A phenylalanine projecting from a strand is the most distinctive residue of this site on an archaeal lipoate–protein ligase. In the starting model, an 83-residue minibinder surrounds that ring with side chains from two helices, a loop and a short strand. Computation alone supplies the structures and decides whether a change strengthens binding, weakens it or leaves it intact; nothing is measured.

Target sequence, possibly a single domain of the enzyme: MKNIKEVNGYSVGEIKASKYLRVVLRKKDDNVIEDIKIIGDFFAFPESAVDSLEDDLKGKTLEEALNIVEGYDVIFTGITKEDLKNAIKQAFKGGKNL

Starting binder: QPVSIRELLAEARAFLRENPGAASLFDTLREGVELLGGGVRTSLRVDPEDDETAARQARWYAILRENPGEITPEIRAEFAALQ

Backbone model:
């Protein structure tokens, strides 16, 4: 079951794999990530990697974001980089411009 | 309410007594115990505002992370035995 939330202009993409993954993002000008959070019920290694990834995704287009995720130095439990890319794409599709 | 790993374990046991069949809710906690007990520093990516389960996982993991020296082989075995 997916949950769709929109708060303060944020949109949500969700993927249920072996673990739960949710991407919440705010777009600028229909195609650029202004802010993003990557959450769910999984662990990520190294400890700071997802915070760093979130920062690096700011200011990026969807295509740029997907490329960054593909090459990022991070290990997840229960989700994959493909899951994350799909959740980001879903958030872009379901989101509104602000 | 719990401030130590022993209190966390007692809370988990009480929760399972009140919620038969809910052992899978502790899969993430058990994974966290093994990671931290093995010296692996990770972030748990959970939103405590999602629901009661998420809030509990966030609180439980915070206690584990704050008390890594208490994650002894005995404690790891007790968490693994949760049903």
């Amino acid at each position: 079951m997916k949950n769709i939330k929109e708060v303060n202009g944020y949109s949500v993409g969700e993927i249920k794999a072996s673990k739960y993954l949710r991407v919440v993002l705010r777009k600028k000008d229909d195609n650029v990530i202004e802010d993003i959070k990557i959450i769910g019920d999984f662990f990520a290694f190294p400890e700071s990697a997802v915070d760093s990834l979130e920062d690096d995704l700011k200011g990026k287009t969807l295509e740029e974001a997907l490329n960054i995720v593909e090459g990022y130095d991070v290990i997840f439990t229960g989700i994959t980089k493909e899951d994350l890319k799909n959740a980001i794409k879903q958030a872009f599709k379901g989101g509104k411009n602000l | 309410q719990p401030v130590s790993i022993r209190e966390l374990l007692a809370e988990a046991r009480a929760f399972l007594r009140e919620n038969p069949g809910a052992a899978s809710l502790f899969d993430t906690l058990r994974e966290g115990v093994e990671l931290l007990g093995g010296g692996v520093r990770t972030s748990l990516r959970v939103d405590p505002e999602d629901d009661e389960t998420a809030a509990r996982q966030a609180r439980w993991y915070a206690i584990l992370r704050e008390n890594p020296g208490e994650i002894t082989p005995e404690i790891r075995a007790e968490f693994a035995a949760l049903q």

The ring is the target's Phe43. Binder residues 43 to 46 run alongside the target's strand, pairing backbone to backbone, with salt bridges on the flanks. All substitutions are in the binder. Each mutant is built on and compared with the incumbent, the best design so far, which is initially the starting sequence.

## Mutant 1

The substitution p.Thr42Tyr alters a loop residue that rests against the target's Phe43 and Phe45. The predicted effect is strongly negative, and the starting design stays. No reliable bound arrangement emerges, possibly because tyrosine is too large for the space beside the two rings.

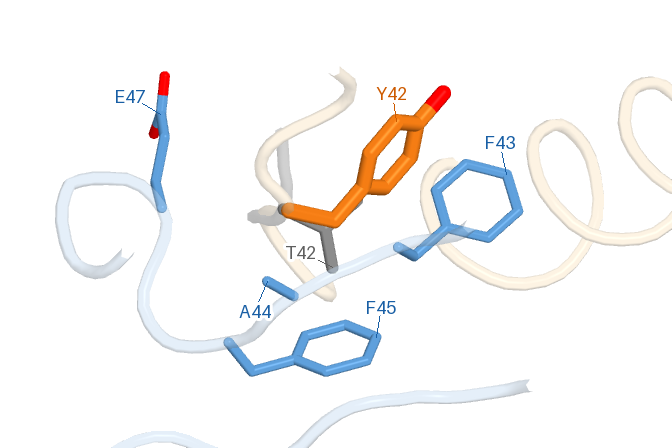
The site of p.Thr42Tyr with target Phe43, Ala44, Phe45 and Glu47; in close-ups, the old side chain is gray, the new one orange and target residues blue. Each close-up shows one of several predicted models, with close polar atoms joined by dashes; the text goes by what most predictions agree on, which may be fewer bonds.

## Mutant 2

Binder Ser43, changed by p.Ser43His, pairs its backbone with target Ala44 and also hydrogen-bonds to the backbone of target Glu47. This substitution has a negative predicted effect and is dropped. The binder's placement becomes uncertain. A bulky imidazole probably cannot reproduce the short-range bond of a serine hydroxyl.

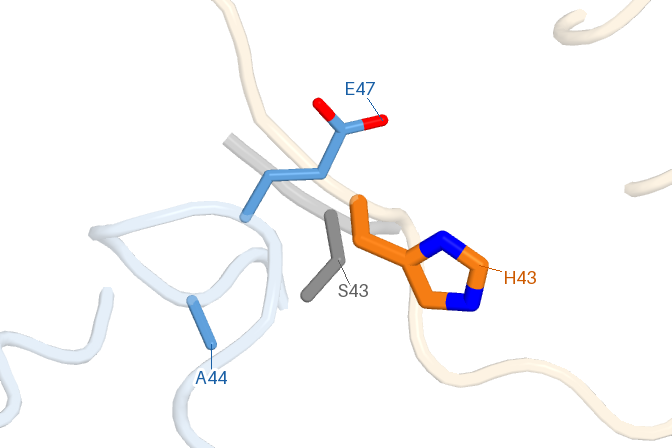
Substitution p.Ser43His beside target Ala44 and Glu47.

## Mutant 3

Two loop residues change in p.Arg41Met + p.Thr42Ser. The arginine holds target Glu47 through a backbone hydrogen bond, packing and a salt bridge, while the threonine touches target Phe43 and Phe45. The predicted effect is negative, so neither is kept. The model offers no dependable complex, and the lost charge, the lost methyl group or both could be responsible.

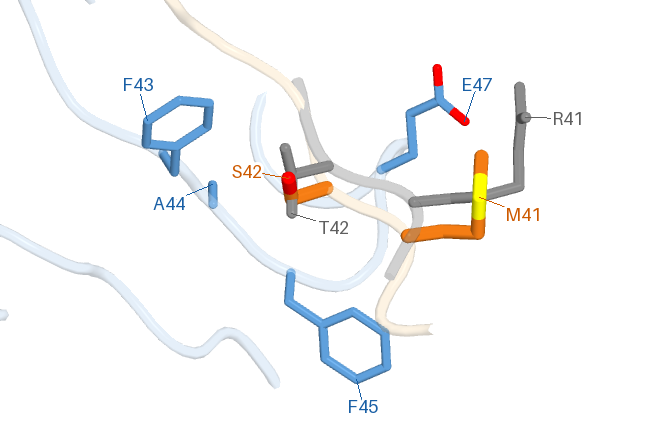
The pair p.Arg41Met + p.Thr42Ser with target Phe43, Ala44, Phe45 and Glu47.

## Mutant 4

With p.Arg45Lys, the change falls in the binder's strand. Arg45 bonds to the backbone of target Ile38, Gly40, Asp41 and Phe42, lies against Ile39, Phe42 and Val50, and forms salt bridges with Asp51 and Glu54. The predicted effect is negative, and arginine stays. The mutant cannot be placed with confidence, suggesting that charge alone is insufficient: lysine lacks the broad guanidinium group that can serve several acceptors at once.

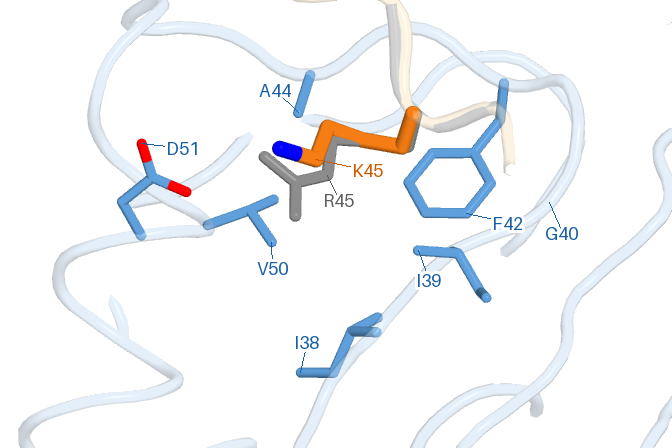
Substitution p.Arg45Lys among target Ile38, Ile39, Gly40, Phe42, Ala44, Val50 and Asp51.

## Mutant 5

In the second helix, p.Asp27Glu lengthens a residue with no persistent target contact. Its predicted effect is positive, and this mutant becomes the incumbent. Glu27 also stays clear of the target, although binder Thr42 now reaches target Ala44. The contacts offer no direct explanation; glutamate's greater preference for helices may steady the binder.

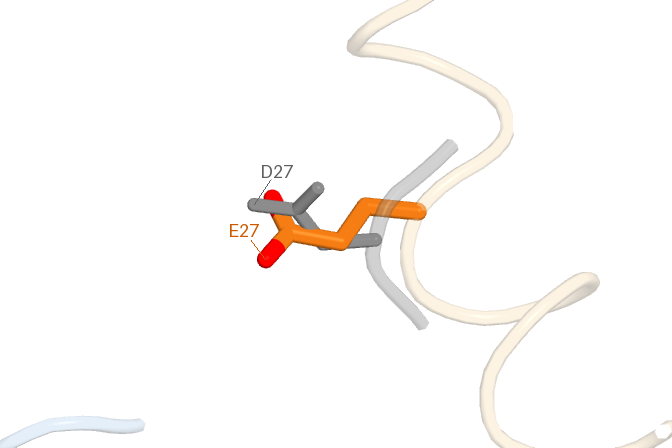
Substitution p.Asp27Glu, with no target residue near enough to draw.

## Mutant 6

The pair p.Val46Phe + p.Tyr61Glu replaces a strand valine whose backbone bonds to target Gly40 and a third-helix tyrosine that leans on target Phe43. A large negative effect is predicted, and both are discarded. No trustworthy complex remains. Exchanging an aromatic neighbour of that ring for a charge is a plausible cause, but crowding at binder position 46 may also contribute.

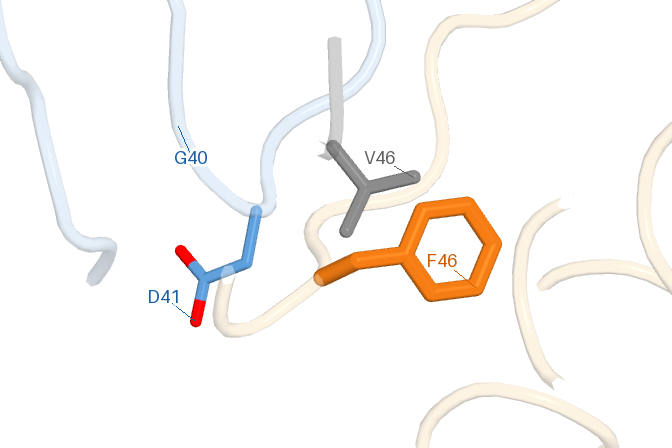
Substitution p.Val46Phe near target Gly40 and Asp41, with the mutant superposed on the earlier design's pose.

## Mutant 7

The substitution p.Thr42Val exchanges a hydroxyl for a methyl in the residue touching target Phe43, Ala44 and Phe45. Here the predicted effect is positive, and Val42 joins Glu27 in the incumbent. Valine keeps the same partners. It probably suits this nonpolar patch because it preserves threonine's size and branching without burying a polar group.

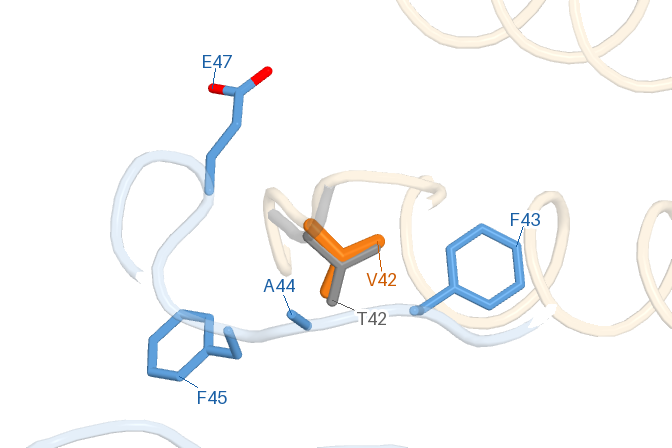
Substitution p.Thr42Val against target Phe43, Ala44, Phe45 and Glu47.

## Mutant 8

In p.Leu44Phe + p.Asp47Glu, the original leucine contacts target Asp41 and Phe43, while the aspartate lies against target Ile39 and pairs with Lys5 and Arg22. The predicted effect is sharply negative, leaving the incumbent unchanged. Binder Phe44 adds contact with target Phe42, and binder Glu47 keeps Ile39 and Arg22 but loses Lys5. Either larger side chain might strain the strand pairing; extra contact does not guarantee a better fit.

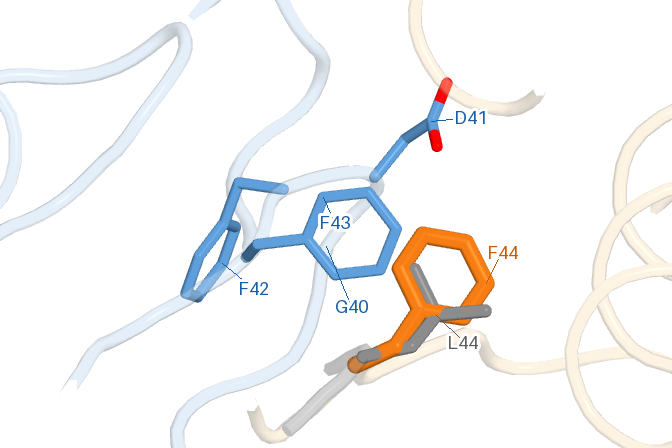
Substitution p.Leu44Phe with target Gly40, Asp41, Phe42 and Phe43.

## Mutant 9

The second helix carries p.Glu31Gln + p.Gly32Leu. Glu31 forms a salt bridge with target Lys19 and touches Phe43, which Gly32 only grazes. The pair is rejected, with a strongly negative predicted effect. Gln31 gives up both partners for target Thr77, Leu32 meets Phe43, and binder Arg45 leaves target Ile39. The lost charge pair may matter, or leucine may push the helix aside.

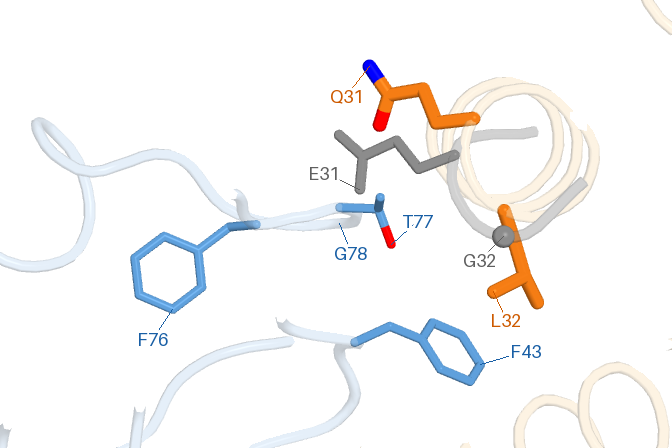
The pair p.Glu31Gln + p.Gly32Leu with target Phe43, Phe76, Thr77 and Gly78, the old binder superposed on the new pose.

## Mutant 10

The substitution p.Ser43Val removes the serine that pairs with target Ala44, touches Glu47 and bonds to the latter's backbone. The predicted effect is markedly negative, and serine is retained. Valine preserves the Ala44 pairing and touches both residues, but the bond to Glu47 disappears. Binder Val42 and Arg45 also lose contact with target Ala44 and Ile39, respectively. Together with the histidine result, this suggests a need for a small hydrogen-bonding side chain.

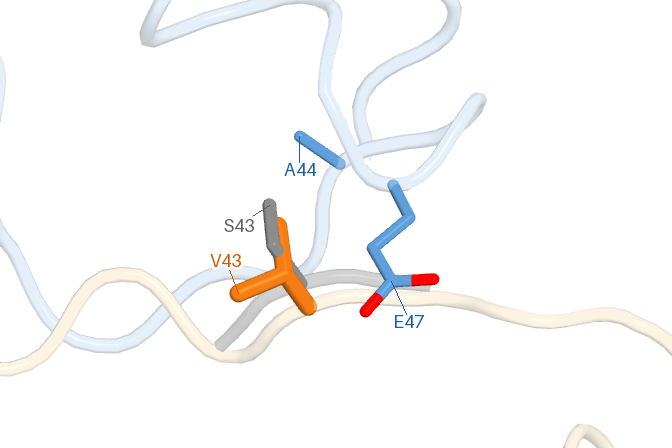
Substitution p.Ser43Val beside target Ala44 and Glu47.

## Mutant 11

The combination p.Gly32Leu + p.Arg41Phe replaces the glycine skimming target Phe43 and the arginine engaged with target Glu47. Its predicted effect is strongly negative, and the incumbent stands. Leu32 presses against Phe43, while binder Phe41 only brushes target Phe45 and Glu47, without the salt bridge or backbone bond. Binder Arg45 again leaves target Ile39. Leu32 is shared with mutant 9, which makes crowding there a reasonable but unproven explanation.

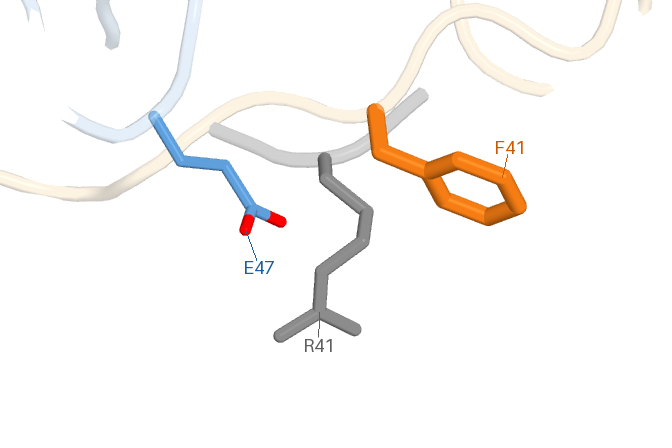
Substitution p.Arg41Phe near target Glu47.

## Mutant 12

Within the strand, p.Leu44Val shortens the side chain lying against target Asp41 and Phe43. The prediction is a large negative effect, so leucine stays. Valine reaches only Phe43; binder Thr28 now touches target Asp41, and binder Ser43 loses its bond to the backbone of target Glu47. The shorter residue may let the interface settle differently, disturbing its neighbour's hydrogen bond.

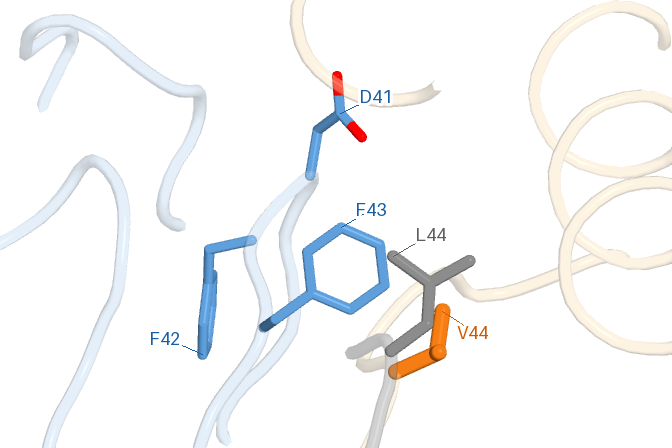
Substitution p.Leu44Val with target Asp41, Phe42 and Phe43.

## Mutant 13

In p.Glu31Gly + p.Glu49Tyr, the first glutamate contacts target Lys19 and Phe43, whereas the second sits in a loop with no lasting target partner. The predicted effect is heavily negative, and neither is adopted. The binding arrangement is left unresolved. Glycine removes the group that forms the salt bridge and tends to loosen helices, making it the likelier cause, although the tyrosine is not tested alone.

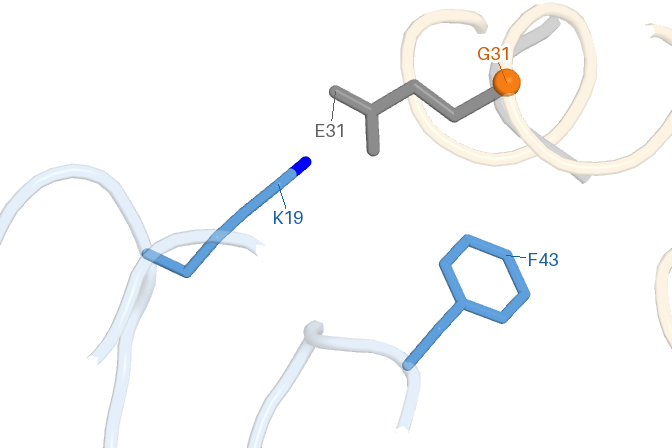
Substitution p.Glu31Gly near target Lys19 and Phe43, with the mutant superposed on the earlier design's pose.

## Mutant 14

Two loop valines grow in p.Val40Phe + p.Val42Leu. Val40 touches target Phe45, and Val42 touches target Phe43, Ala44 and Phe45. The predicted effect is essentially neutral, and the incumbent keeps its place. Binder Phe40 makes no stable target contact, while Leu42 retains valine's partners. The patch appears to tolerate a somewhat larger aliphatic residue, though opposing effects could be cancelling.

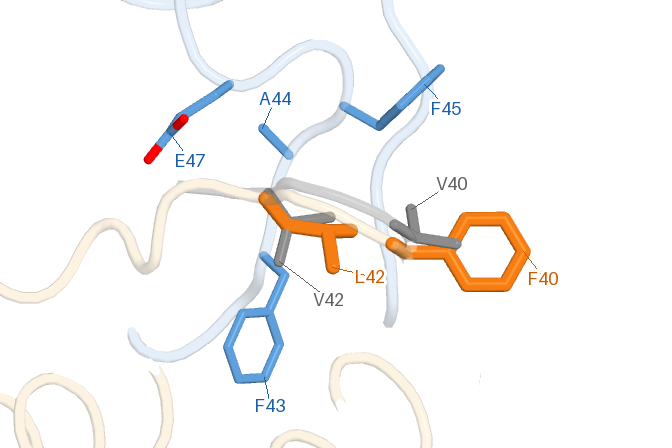
The pair p.Val40Phe + p.Val42Leu with target Phe43, Ala44, Phe45 and Glu47.

## Mutant 15

The substitutions p.Val42Glu + p.Asp47Glu alter the valine on the target's Phe43–Phe45 patch and the aspartate contacting target Lys5, Arg22 and Ile39. A strongly negative effect is predicted, and both are abandoned. No convincing complex is obtained. A carboxylate probably fits poorly among the rings and near target Glu47, but p.Asp47Glu, also present in mutant 8, may share the responsibility.

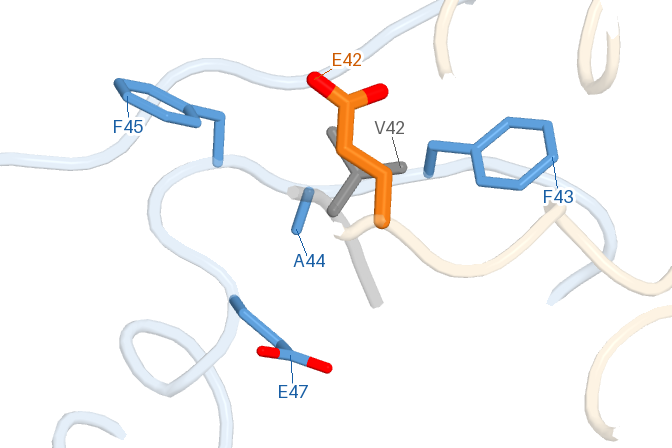
Substitution p.Val42Glu with target Phe43, Ala44, Phe45 and Glu47, the mutant superposed on the earlier design's pose.

## Mutant 16

The substitution p.Arg45Ser truncates the residue that bonds to the target's backbone, touches its Ile39, Phe42 and Val50, and pairs with its Asp51 and Glu54. The predicted effect is severely negative, and arginine remains. The model cannot position this binder reliably. Serine has neither the reach nor the charge, which, alongside the lysine result, points to arginine as an anchor.

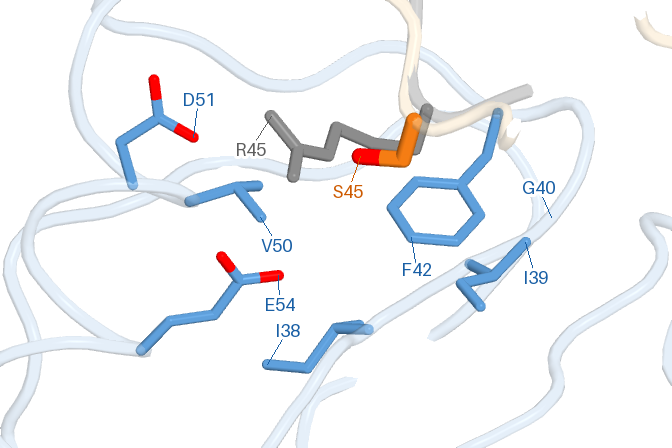
Substitution p.Arg45Ser among target Ile38, Ile39, Gly40, Phe42, Val50, Asp51 and Glu54.

## Mutant 17

In p.Arg41Phe + p.Gln57Lys, the arginine is the partner of target Glu47, and the third-helix glutamine makes only glancing contact with target Asp41. The predicted effect is positive, and both enter the incumbent. Lys57 lies against Asp41 and forms a salt bridge, while binder Phe41 keeps only the backbone bond to Glu47. Binder Arg45 gains a backbone bond to target Asp41 but leaves Ile39, and binder Val46 loses its bond to target Gly40.

The new charge pair plausibly drives the gain, although neither substitution is isolated. Phe41 is evidently tolerated here, which strengthens the suspicion of Leu32 in mutant 11.

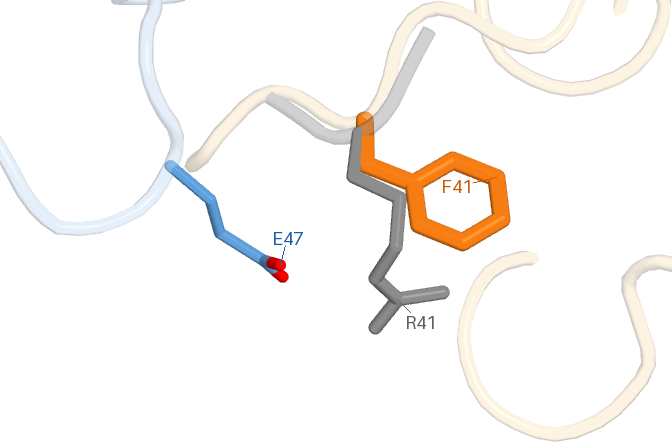
Substitution p.Arg41Phe near target Glu47, with the old binder superposed on the new pose.

## The final design

The best design overall is mutant 17, carrying p.Asp27Glu + p.Arg41Phe + p.Thr42Val + p.Gln57Lys. Their combined predicted effect relative to the start is strongly positive, and the interface is modelled with confidence.

Final binder: QPVSIRELLAEARAFLRENPGAASLFETLREGVELLGGGVFVSLRVDPEDDETAARKARWYAILRENPGEITPEIRAEFAALQ

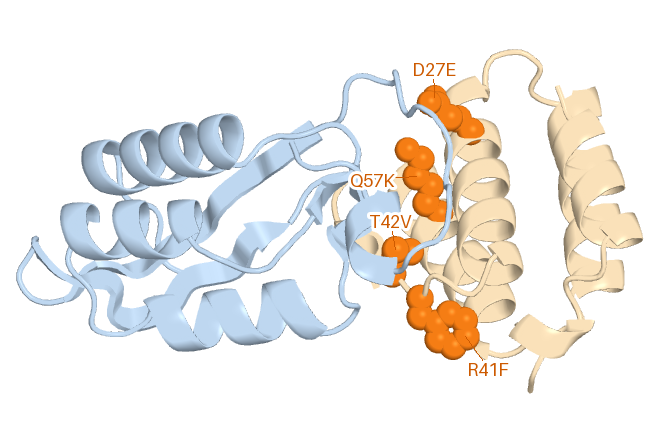
The whole final complex, with the target pale blue, the binder pale orange and side chains differing from the start as orange spheres.

The predictions favor a binder that pairs with the target's strand and encloses its Phe43. On the binder's strand, they favor small, hydrogen-bonding Ser43, medium-sized hydrophobic Leu44, and Arg45 reaching target Asp51 and Glu54. Binder position 42 suits a compact aliphatic residue, with valine best supported, while Thr28, Glu31, Leu35 and Tyr61 complete the wall around the ring.

At the rim, the preferred model matches charges: binder Glu31 with target Lys19, binder Asp47 and Asp50 with target Arg22, binder Lys57 with target Asp41, and binder Arg65 with target Glu47. Binder position 41 can keep its backbone bond without being arginine, and glutamate is preferred to aspartate at 27, away from the interface.

The predictions argue against tyrosine at binder position 42, histidine or valine at 43, valine at 44, and lysine or serine at 45. On weaker evidence from paired substitutions, they also discourage removing the charge at 31, filling the space at Gly32, introducing an acid at 42 or 61, and enlarging residues 44, 46 or 47.